# Editing a minibinder against a bacterial response regulator domain

The target was a bacterial response regulatory domain-containing protein: MSHVLVIDDDADVRWVISRAVQSDGHTVTEAADGQEGLRRFAEVPADLVITDILMPEREGIETIIELRRQRPDLPILAISGGSATTGREGLLESADLLGATRVLPKPFALEQLRAVVHGLLGGERA

The starting design was a 67-residue minibinder: QEEEELEALKEELKEKFGIEVKVKKSKGGKSFIVEVRDPDGEKEIFIADSDQLFEFFKKLIEEKEKQ

This is the structural model for those sequences.
């Protein structure tokens, strides 16, 4: 069991992601923007952060940079929207430059998200 | 226009493969939550951006035509 912070300004999307993560036995803290996410992370540190890259208050990019500064080894899963043209060579290089551990481009299946989360949390221990 | 093409793709999925698709636009308007139910009754939920539905449905049809 791990604790996951989900940061997304779209309440419906945030809810669906949170439910998928909880269905695997993890606990979840939700945040609607990067500032709230950073505050809640300071209150209850998470083992994994799932964040949307494109958020209105502060871009998800700034959130990733700050989380990485605070926790160099923290797994960060970035969700990338349809504006993939912001990267020159693709999402993996963008994630590396941003400090995210993994990028999950839309569209994605919730099962795909659950599998990525499982891998980032090191999988189930024997 | 776009809505008409999406409905045509949804009908093609149902007529050709027995696949039912439900689409909900998120409250924030930037995403779609897509429920895909295959003929066996199994559901899969996808999250897509609003400009990705055509390509998503087209790829789904192409994958099913290969089977």
């Amino acid at each position: 069991m791990s604790h996951v912070l989900v940061i997304d300004d779209d309440a419906d999307v945030r809810w669906v992601i949170s439910r998928a993560v909880q269905s695997d036995g993890h606990t979840v803290t939700e945040a609607a923007d990067g500032q709230e996410g950073l505050r809640r992370f300071a209150e209850v540190p998470a083992d994994l952060v799932i964040t949307d890259i494109l958020m209105p208050e502060r871009e998800g990019i700034e959130t990733i940079i700050e989380l990485r500064r605070q926790r160099p080894d923290l797994p960060i899963l970035a969700i990338s929207g349809g504006s993939a043209t912001t990267g020159r060579e693709g999402l993996l290089e963008s994630a590396d430059l941003l400090g995210a551990t993994r990028v999950l481009p839309k569209p994605f299946a919730l099962e795909q998200l659950r599998a990525v989360v499982h891998g980032l949390l090191g999988g189930e221990r024997a | 226009q776009e809505e008409e093409e999406l409905e045509a793709l949804k009908e093609e999925l149902k007529e050709k493969f027995g696949i039912e698709v439900k689409v909900k636009k998120s409250k924030g308007g930037k995403s779609f939550i897509v429920e895909v139910r295959d003929p066996d009754g199994e559901k899969e939920i996808f999250i897509a951006d609003s400009d990705q539905l055509f390509e998503f449905f087209k790829k789904l049809i192409e994958e099913k035509e290969k089977q």

The site combined the target's helix residues D12, V13, V16 and L110 with loops bearing D9, D10, L54 to P56, G81 to S83 and K106 to A109. The binder's third strand ran along it, with I45 and I47 making backbone hydrogen bonds to target L110 and F108. The binder loop around S26 and K30 faced the target's aspartates.

All structures and binding effects described here were computed, and none was measured. Each variant was built on the incumbent, the best design up to that point, and compared with it. Edits always refer to binder residues.

## 1. K24R+F56V

The predicted outcome of K24R+F56V for target engagement was essentially no change. On the binder's first strand, K24 had only grazed target D12, whereas arginine formed a salt bridge with it. In the second helix, the smaller valine still touched target P107, as F56 had. The added charge pair brought no net benefit in this combination, and neither edit was kept.

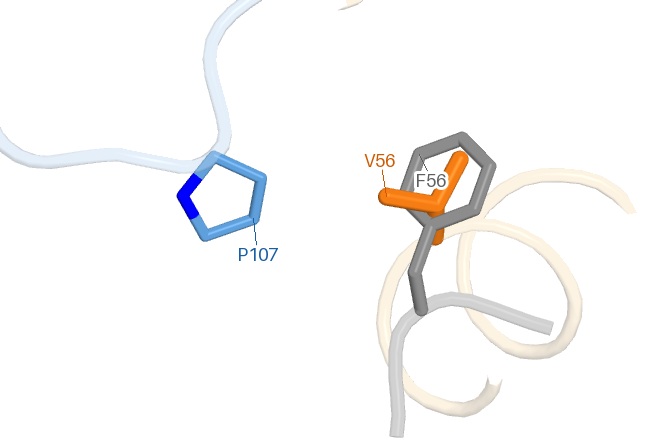
F56V beside target P107, with the old side chain in gray, the new one in orange and target residues in blue. These views use one predicted model apiece and draw its polar contacts as dashes; the text counts only contacts that most of the models share.

## 2. L9N+F46Y

Our model suggested that L9N+F46Y left recognition of the target about the same. Position 9, in the first helix, made no lasting target contact either way. On the third strand, tyrosine lay against target F108 and A109 just as phenylalanine had, so the aromatic ring probably did the same job. The incumbent stayed.

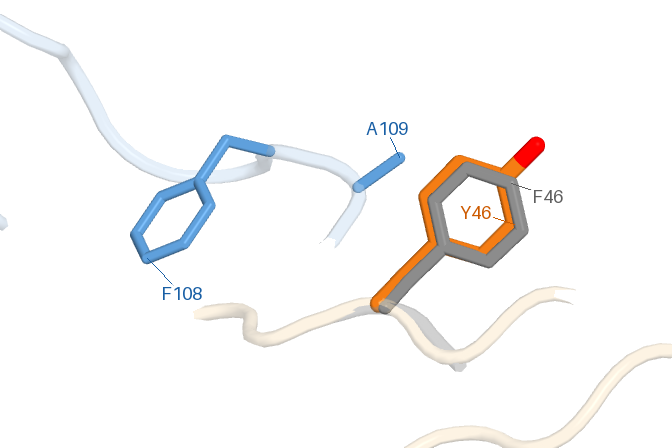
F46Y with target F108 and A109.

## 3. G28S+S31N

The modeled complex suggested that G28S+S31N tightened binding relative to the incumbent. In the binder loop, G28 had hardly reached target D10, but serine rested against it and formed a hydrogen bond. On the second strand, N31 retained serine's hydrogen bond to target K106, added one to D10 and touched V13.

Asparagine's amide can both donate and accept hydrogen bonds, which plausibly suits a spot between an acid and a lysine. The edits were not tested separately, so they shared the credit. Both entered the new incumbent.

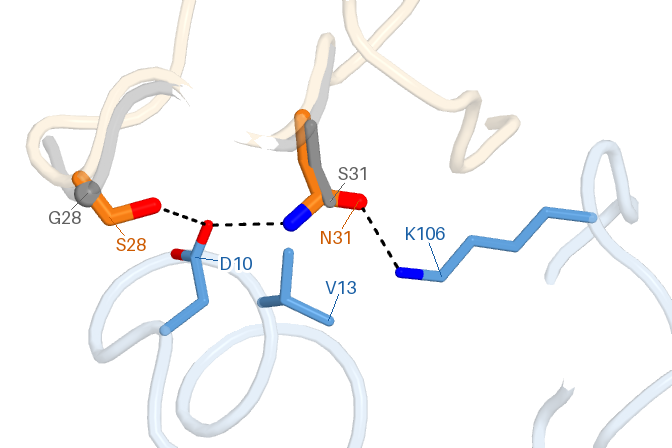
S31N and G28S with target D10, V13 and K106.

## 4. D49E

Predicted affinity after D49E was about unchanged. This third-strand aspartate had touched target G81 and K106, hydrogen-bonded to the G82 backbone and formed a salt bridge with K106. The longer glutamate kept everything but the salt bridge, suggesting that this charge pair contributed little. The edit was not retained.

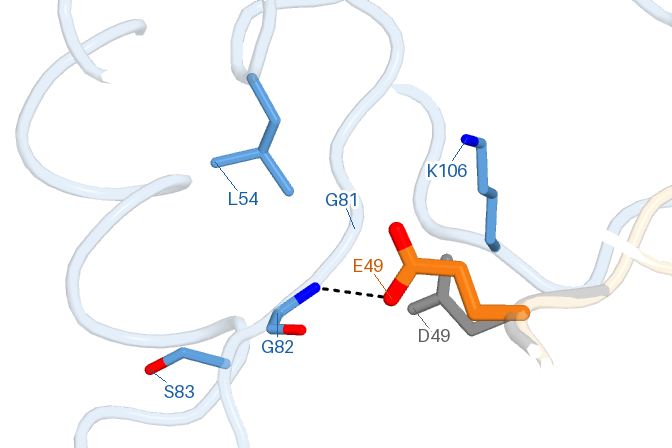
D49E with target L54, G81, G82, S83 and K106.

## 5. S26D+F46K

For the S26D+F46K variant, predicted target binding was sharply diminished. The model could not place the binder reliably, so its new contacts were unknown. Previously, binder S26 had hydrogen-bonded to target D10 and touched D12, while F46 had covered target F108 and A109.

An aspartate could have been repelled by those two acids, and lysine was probably a poor substitute for a ring on a nonpolar surface. Either edit might have been responsible, and both were dropped.

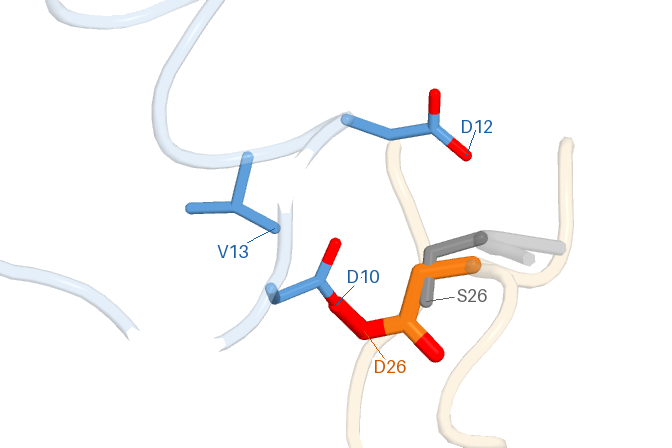
S26D with target D10, D12 and V13.

## 6. N31Y+I47M

The computed outcome of N31Y+I47M for engagement was a large loss. Tyrosine gave up N31's hydrogen bonds to target D10 and K106 and bonded to target D8 and D52 instead, while touching V13 and K106. Methionine preserved I47's contacts with target V13 and F108, including the backbone pairing. Binder S26 also lost touch with target D12.

The rearrangement suggested that a bulky ring fitted poorly at position 31, though a cost from the flexible methionine could not be excluded. The incumbent stood.

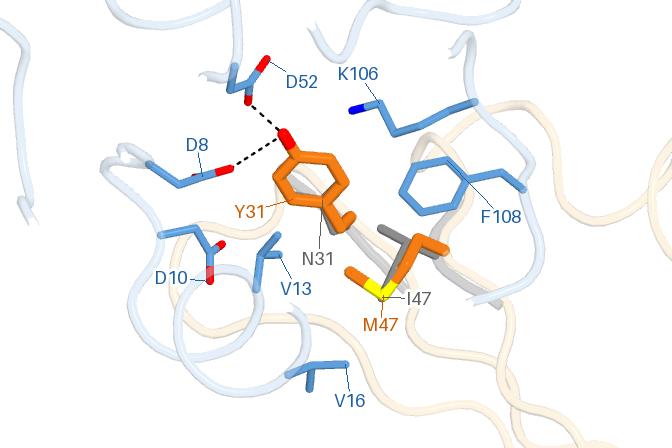
I47M and N31Y with target D8, D10, V13, V16, D52, K106 and F108.

## 7. E44D+D49S

Our model suggested that E44D+D49S had little effect on recognition. Shortening binder E44 removed its contact with target A109. Serine at 49 only brushed target K106, giving up the salt bridge and the contacts with G81 and G82. These acids at either end of the third strand therefore seemed peripheral. Neither edit was carried forward.

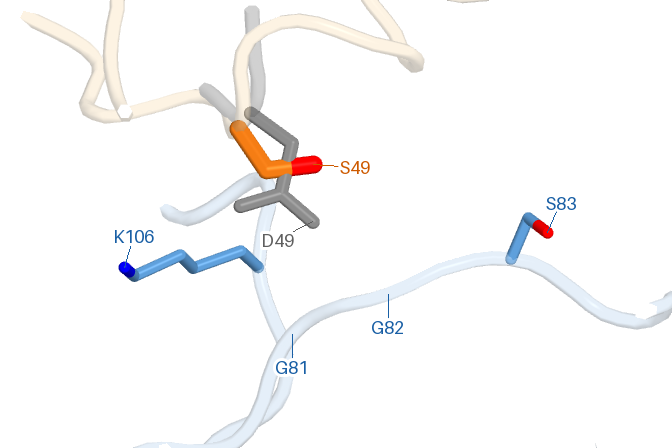
D49S with target G81, G82, S83 and K106.

## 8. N31L+I47T

The modeling suggested that N31L+I47T greatly loosened binding, and it yielded no trustworthy arrangement of the complex. Leucine's side chain could not supply the hydrogen bonds that N31 had made to target D10 and K106. Threonine put a hydroxyl where I47 had met the nonpolar target residues V13 and F108. Either mismatch could explain the loss, and the pair was discarded.

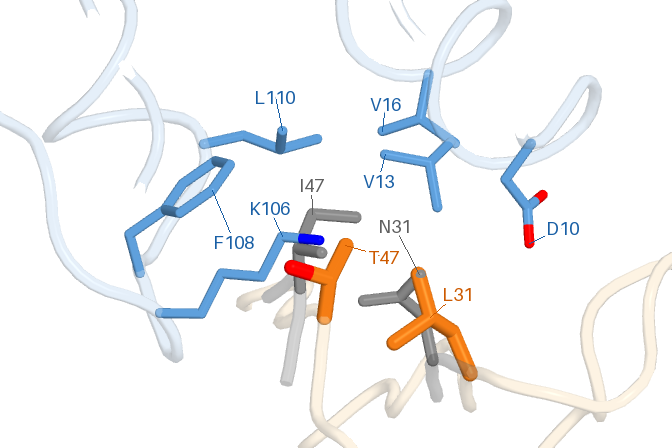
I47T and N31L with target D10, V13, V16, K106, F108 and L110.

## 9. I47V

Computed affinity after I47V was roughly unchanged. Valine kept the contacts with target V13 and F108 and the backbone pairing, and also touched K106. Nearby, binder I33 traded target D12 for V13. Like isoleucine, valine is nonpolar and favors strands, which probably explained the tolerance. The incumbent kept I47.

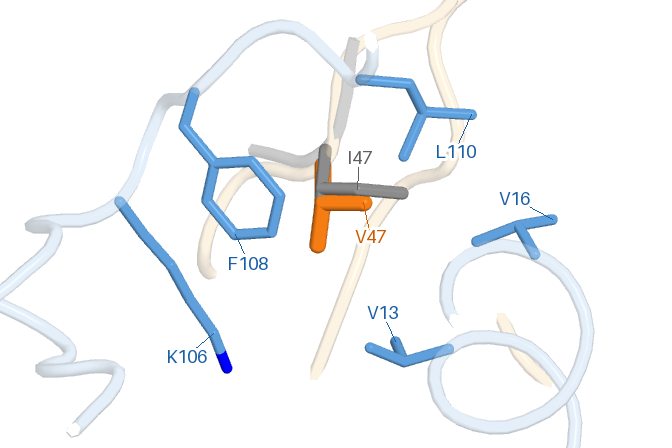
I47V with target V13, V16, K106, F108 and L110.

## 10. A48V

With A48V, modeled target binding was enhanced. The third-strand alanine had scarcely reached target P107, whereas valine sat against its ring. This was a lone edit, so the gain belonged to it. The extra methyl groups probably covered more of the proline's nonpolar surface, and valine's preference for strands may also have helped. This variant became the incumbent.

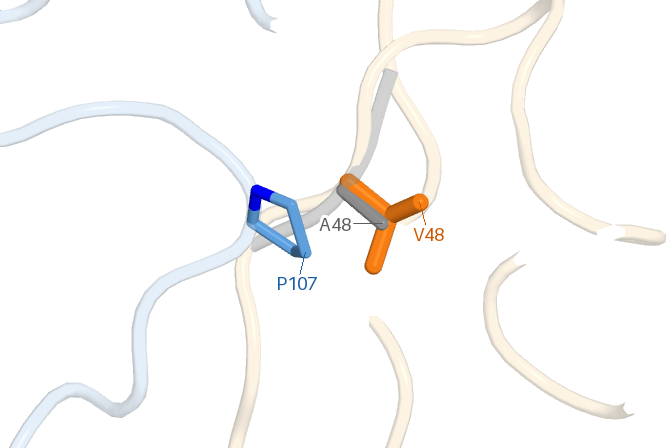
A48V beside target P107.

## 11. R37E+I47V

The predicted result of R37E+I47V was no real change in engagement. The charge reversal at 37, on the second strand, involved no lasting target contact. Valine at 47 matched isoleucine's contacts with target V13, K106 and F108. Binder D49 lost its salt bridge to target K106 without evident cost, and the incumbent remained.

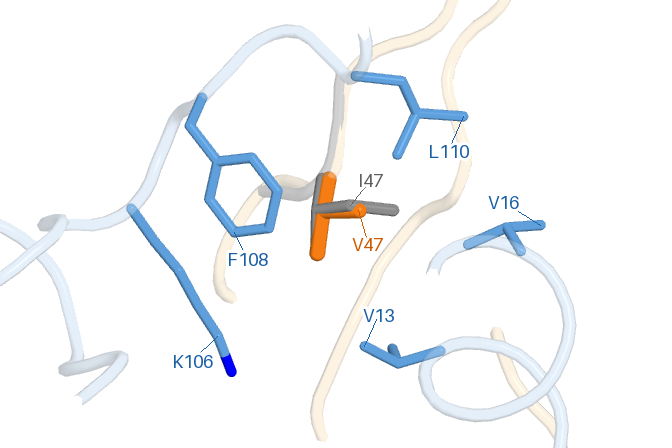
I47V with target V13, V16, K106, F108 and L110.

## 12. P39K+D49E+E62K

Our model indicated that P39K+D49E+E62K left recognition much as it was. Binder positions 39, in a loop, and 62, in the second helix, did not engage the target before or after. Glutamate at 49 touched target G81 and K106 but again lacked aspartate's salt bridge. None of these edits was kept.

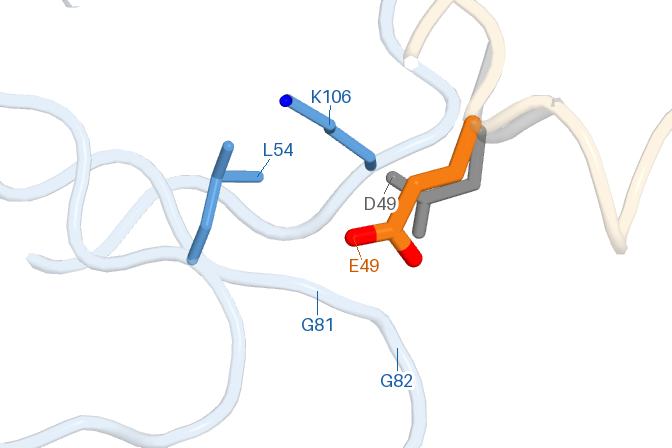
D49E with target L54, G81, G82 and K106.

## 13. I47F+D49A

The modeled complex suggested that I47F+D49A did not appreciably change binding. Phenylalanine retained target V13 and F108, left K106, and reached further across the hydrophobic patch to V16, I17 and L110. Meanwhile, alanine at 49 lost the salt bridge to target K106, and binder F46 lost contact with target F108.

The patch evidently had room for a ring, but gains and losses may have canceled. The incumbent was retained.

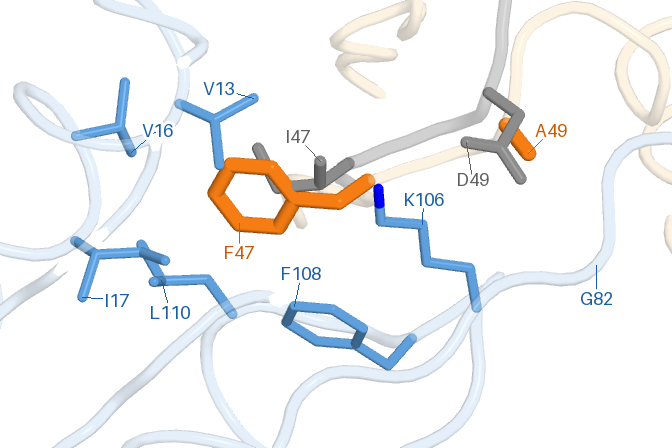
I47F and D49A with target V13, V16, I17, G82, K106, F108 and L110.

## 14. I47V+S50T

Expected affinity after I47V+S50T was about the same. Valine again reproduced isoleucine's contacts, while binder I33 exchanged target D12 for V16. Neither serine nor threonine at loop position 50 held on to the target, so that edit had little to alter. Both edits were left behind.

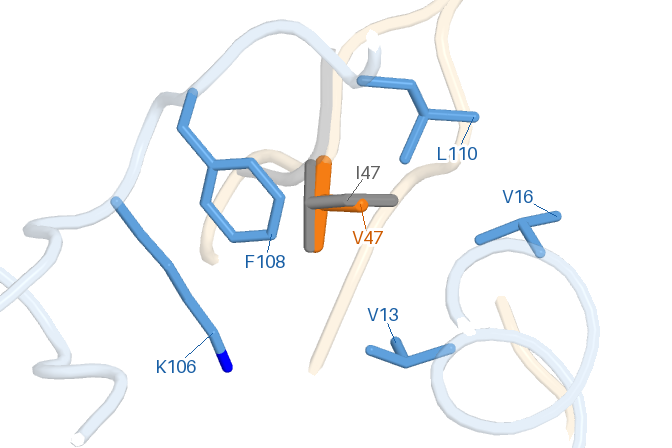
I47V with target V13, V16, K106, F108 and L110.

## 15. S26T+D51K+E65A

For S26T+D51K+E65A, predicted target binding was enhanced. Threonine kept serine's hydrogen bond to target D10 and its contact with D12, and fitted more closely against D10. Loop residue 51 lost a glancing contact with target A84, and helix residue 65 never engaged the target. Binder Q52 gained a hydrogen bond to the target G81 backbone, while D49's salt bridge and some contacts from K27 and I47 disappeared.

Threonine's extra methyl offered a local explanation, but removing two acids might also have favored binding near the target's aspartates. No edit could be credited alone, and all three entered the incumbent.

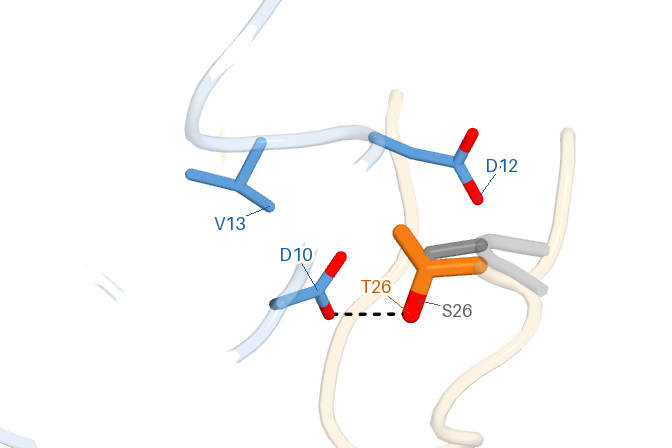
S26T with target D10, D12 and V13.

## 16. I47V+K59E

The computed effect of I47V+K59E on engagement was negligible. Valine kept target V13 and F108 and added K106, while position 59, in the second helix, stayed out of the interface. Binder Q52 lost its new hydrogen bond to target G81, hinting that this bond was not essential. The incumbent held.

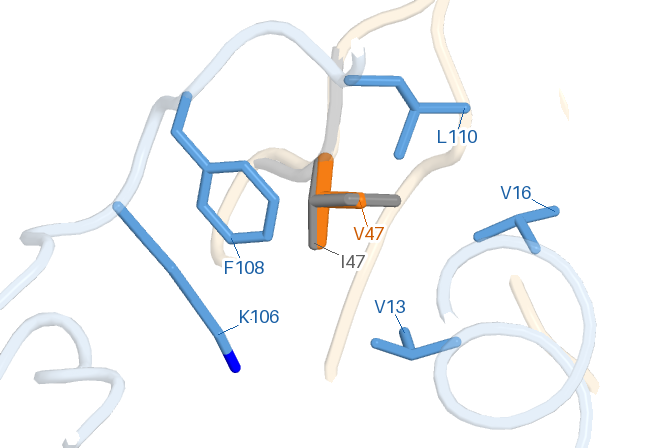
I47V with target V13, V16, K106, F108 and L110.

## 17. K16R+D49E

Our model suggested that K16R+D49E made little difference to recognition. Neither basic residue at 16, in the binder's first helix, made lasting target contact. Glutamate at 49 kept target K106 and added G81, while binder Q52 again lost its bond to G81. Neither edit was adopted.

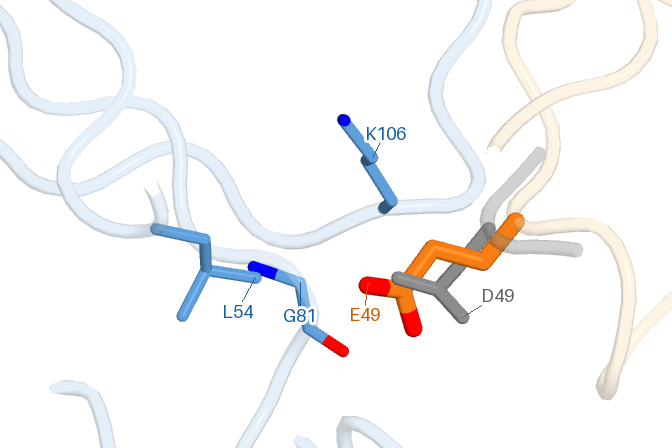
D49E with target L54, G81 and K106.

## The final design

The best design was variant 15, carrying S26T+G28S+S31N+A48V+D51K+E65A: QEEEELEALKEELKEKFGIEVKVKKTKSGKNFIVEVRDPDGEKEIFIVDSKQLFEFFKKLIEEKAKQ

It was predicted to bind far better than the starting design, and its interface was modeled with confidence.

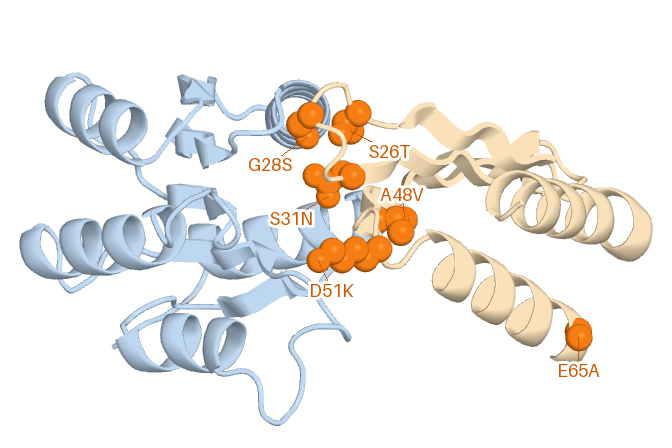
The whole final complex, with the target in pale blue, the binder in pale orange and side chains that differ from the start as orange spheres.

## What this target wants

The predictions favored small, neutral hydrogen-bonding side chains around target D10: threonine at binder position 26, serine at 28 and asparagine at 31, the last also reaching target K106. Alongside them, binder K27 bonded to target D12 through its backbone, and K30 formed a salt bridge with target D9, though neither was ever edited.

They also favored a nonpolar binder strand from 45 to 48, paired with the backbone of target F108 and L110. Position 46 accepted phenylalanine or tyrosine. Position 47 accepted isoleucine or valine, and phenylalanine in combination with D49A. At 48, valine against target P107 gave the only predicted gain traceable to a single edit.

The combinations to avoid were an acid at 26 with lysine at 46, and tyrosine or leucine at 31 with methionine or threonine, respectively, at 47. Each of those large predicted losses altered the polar region and the strand together, so the blame could not be divided. Salt bridges at the margins, from binder positions 24 and 49, appeared to offer little.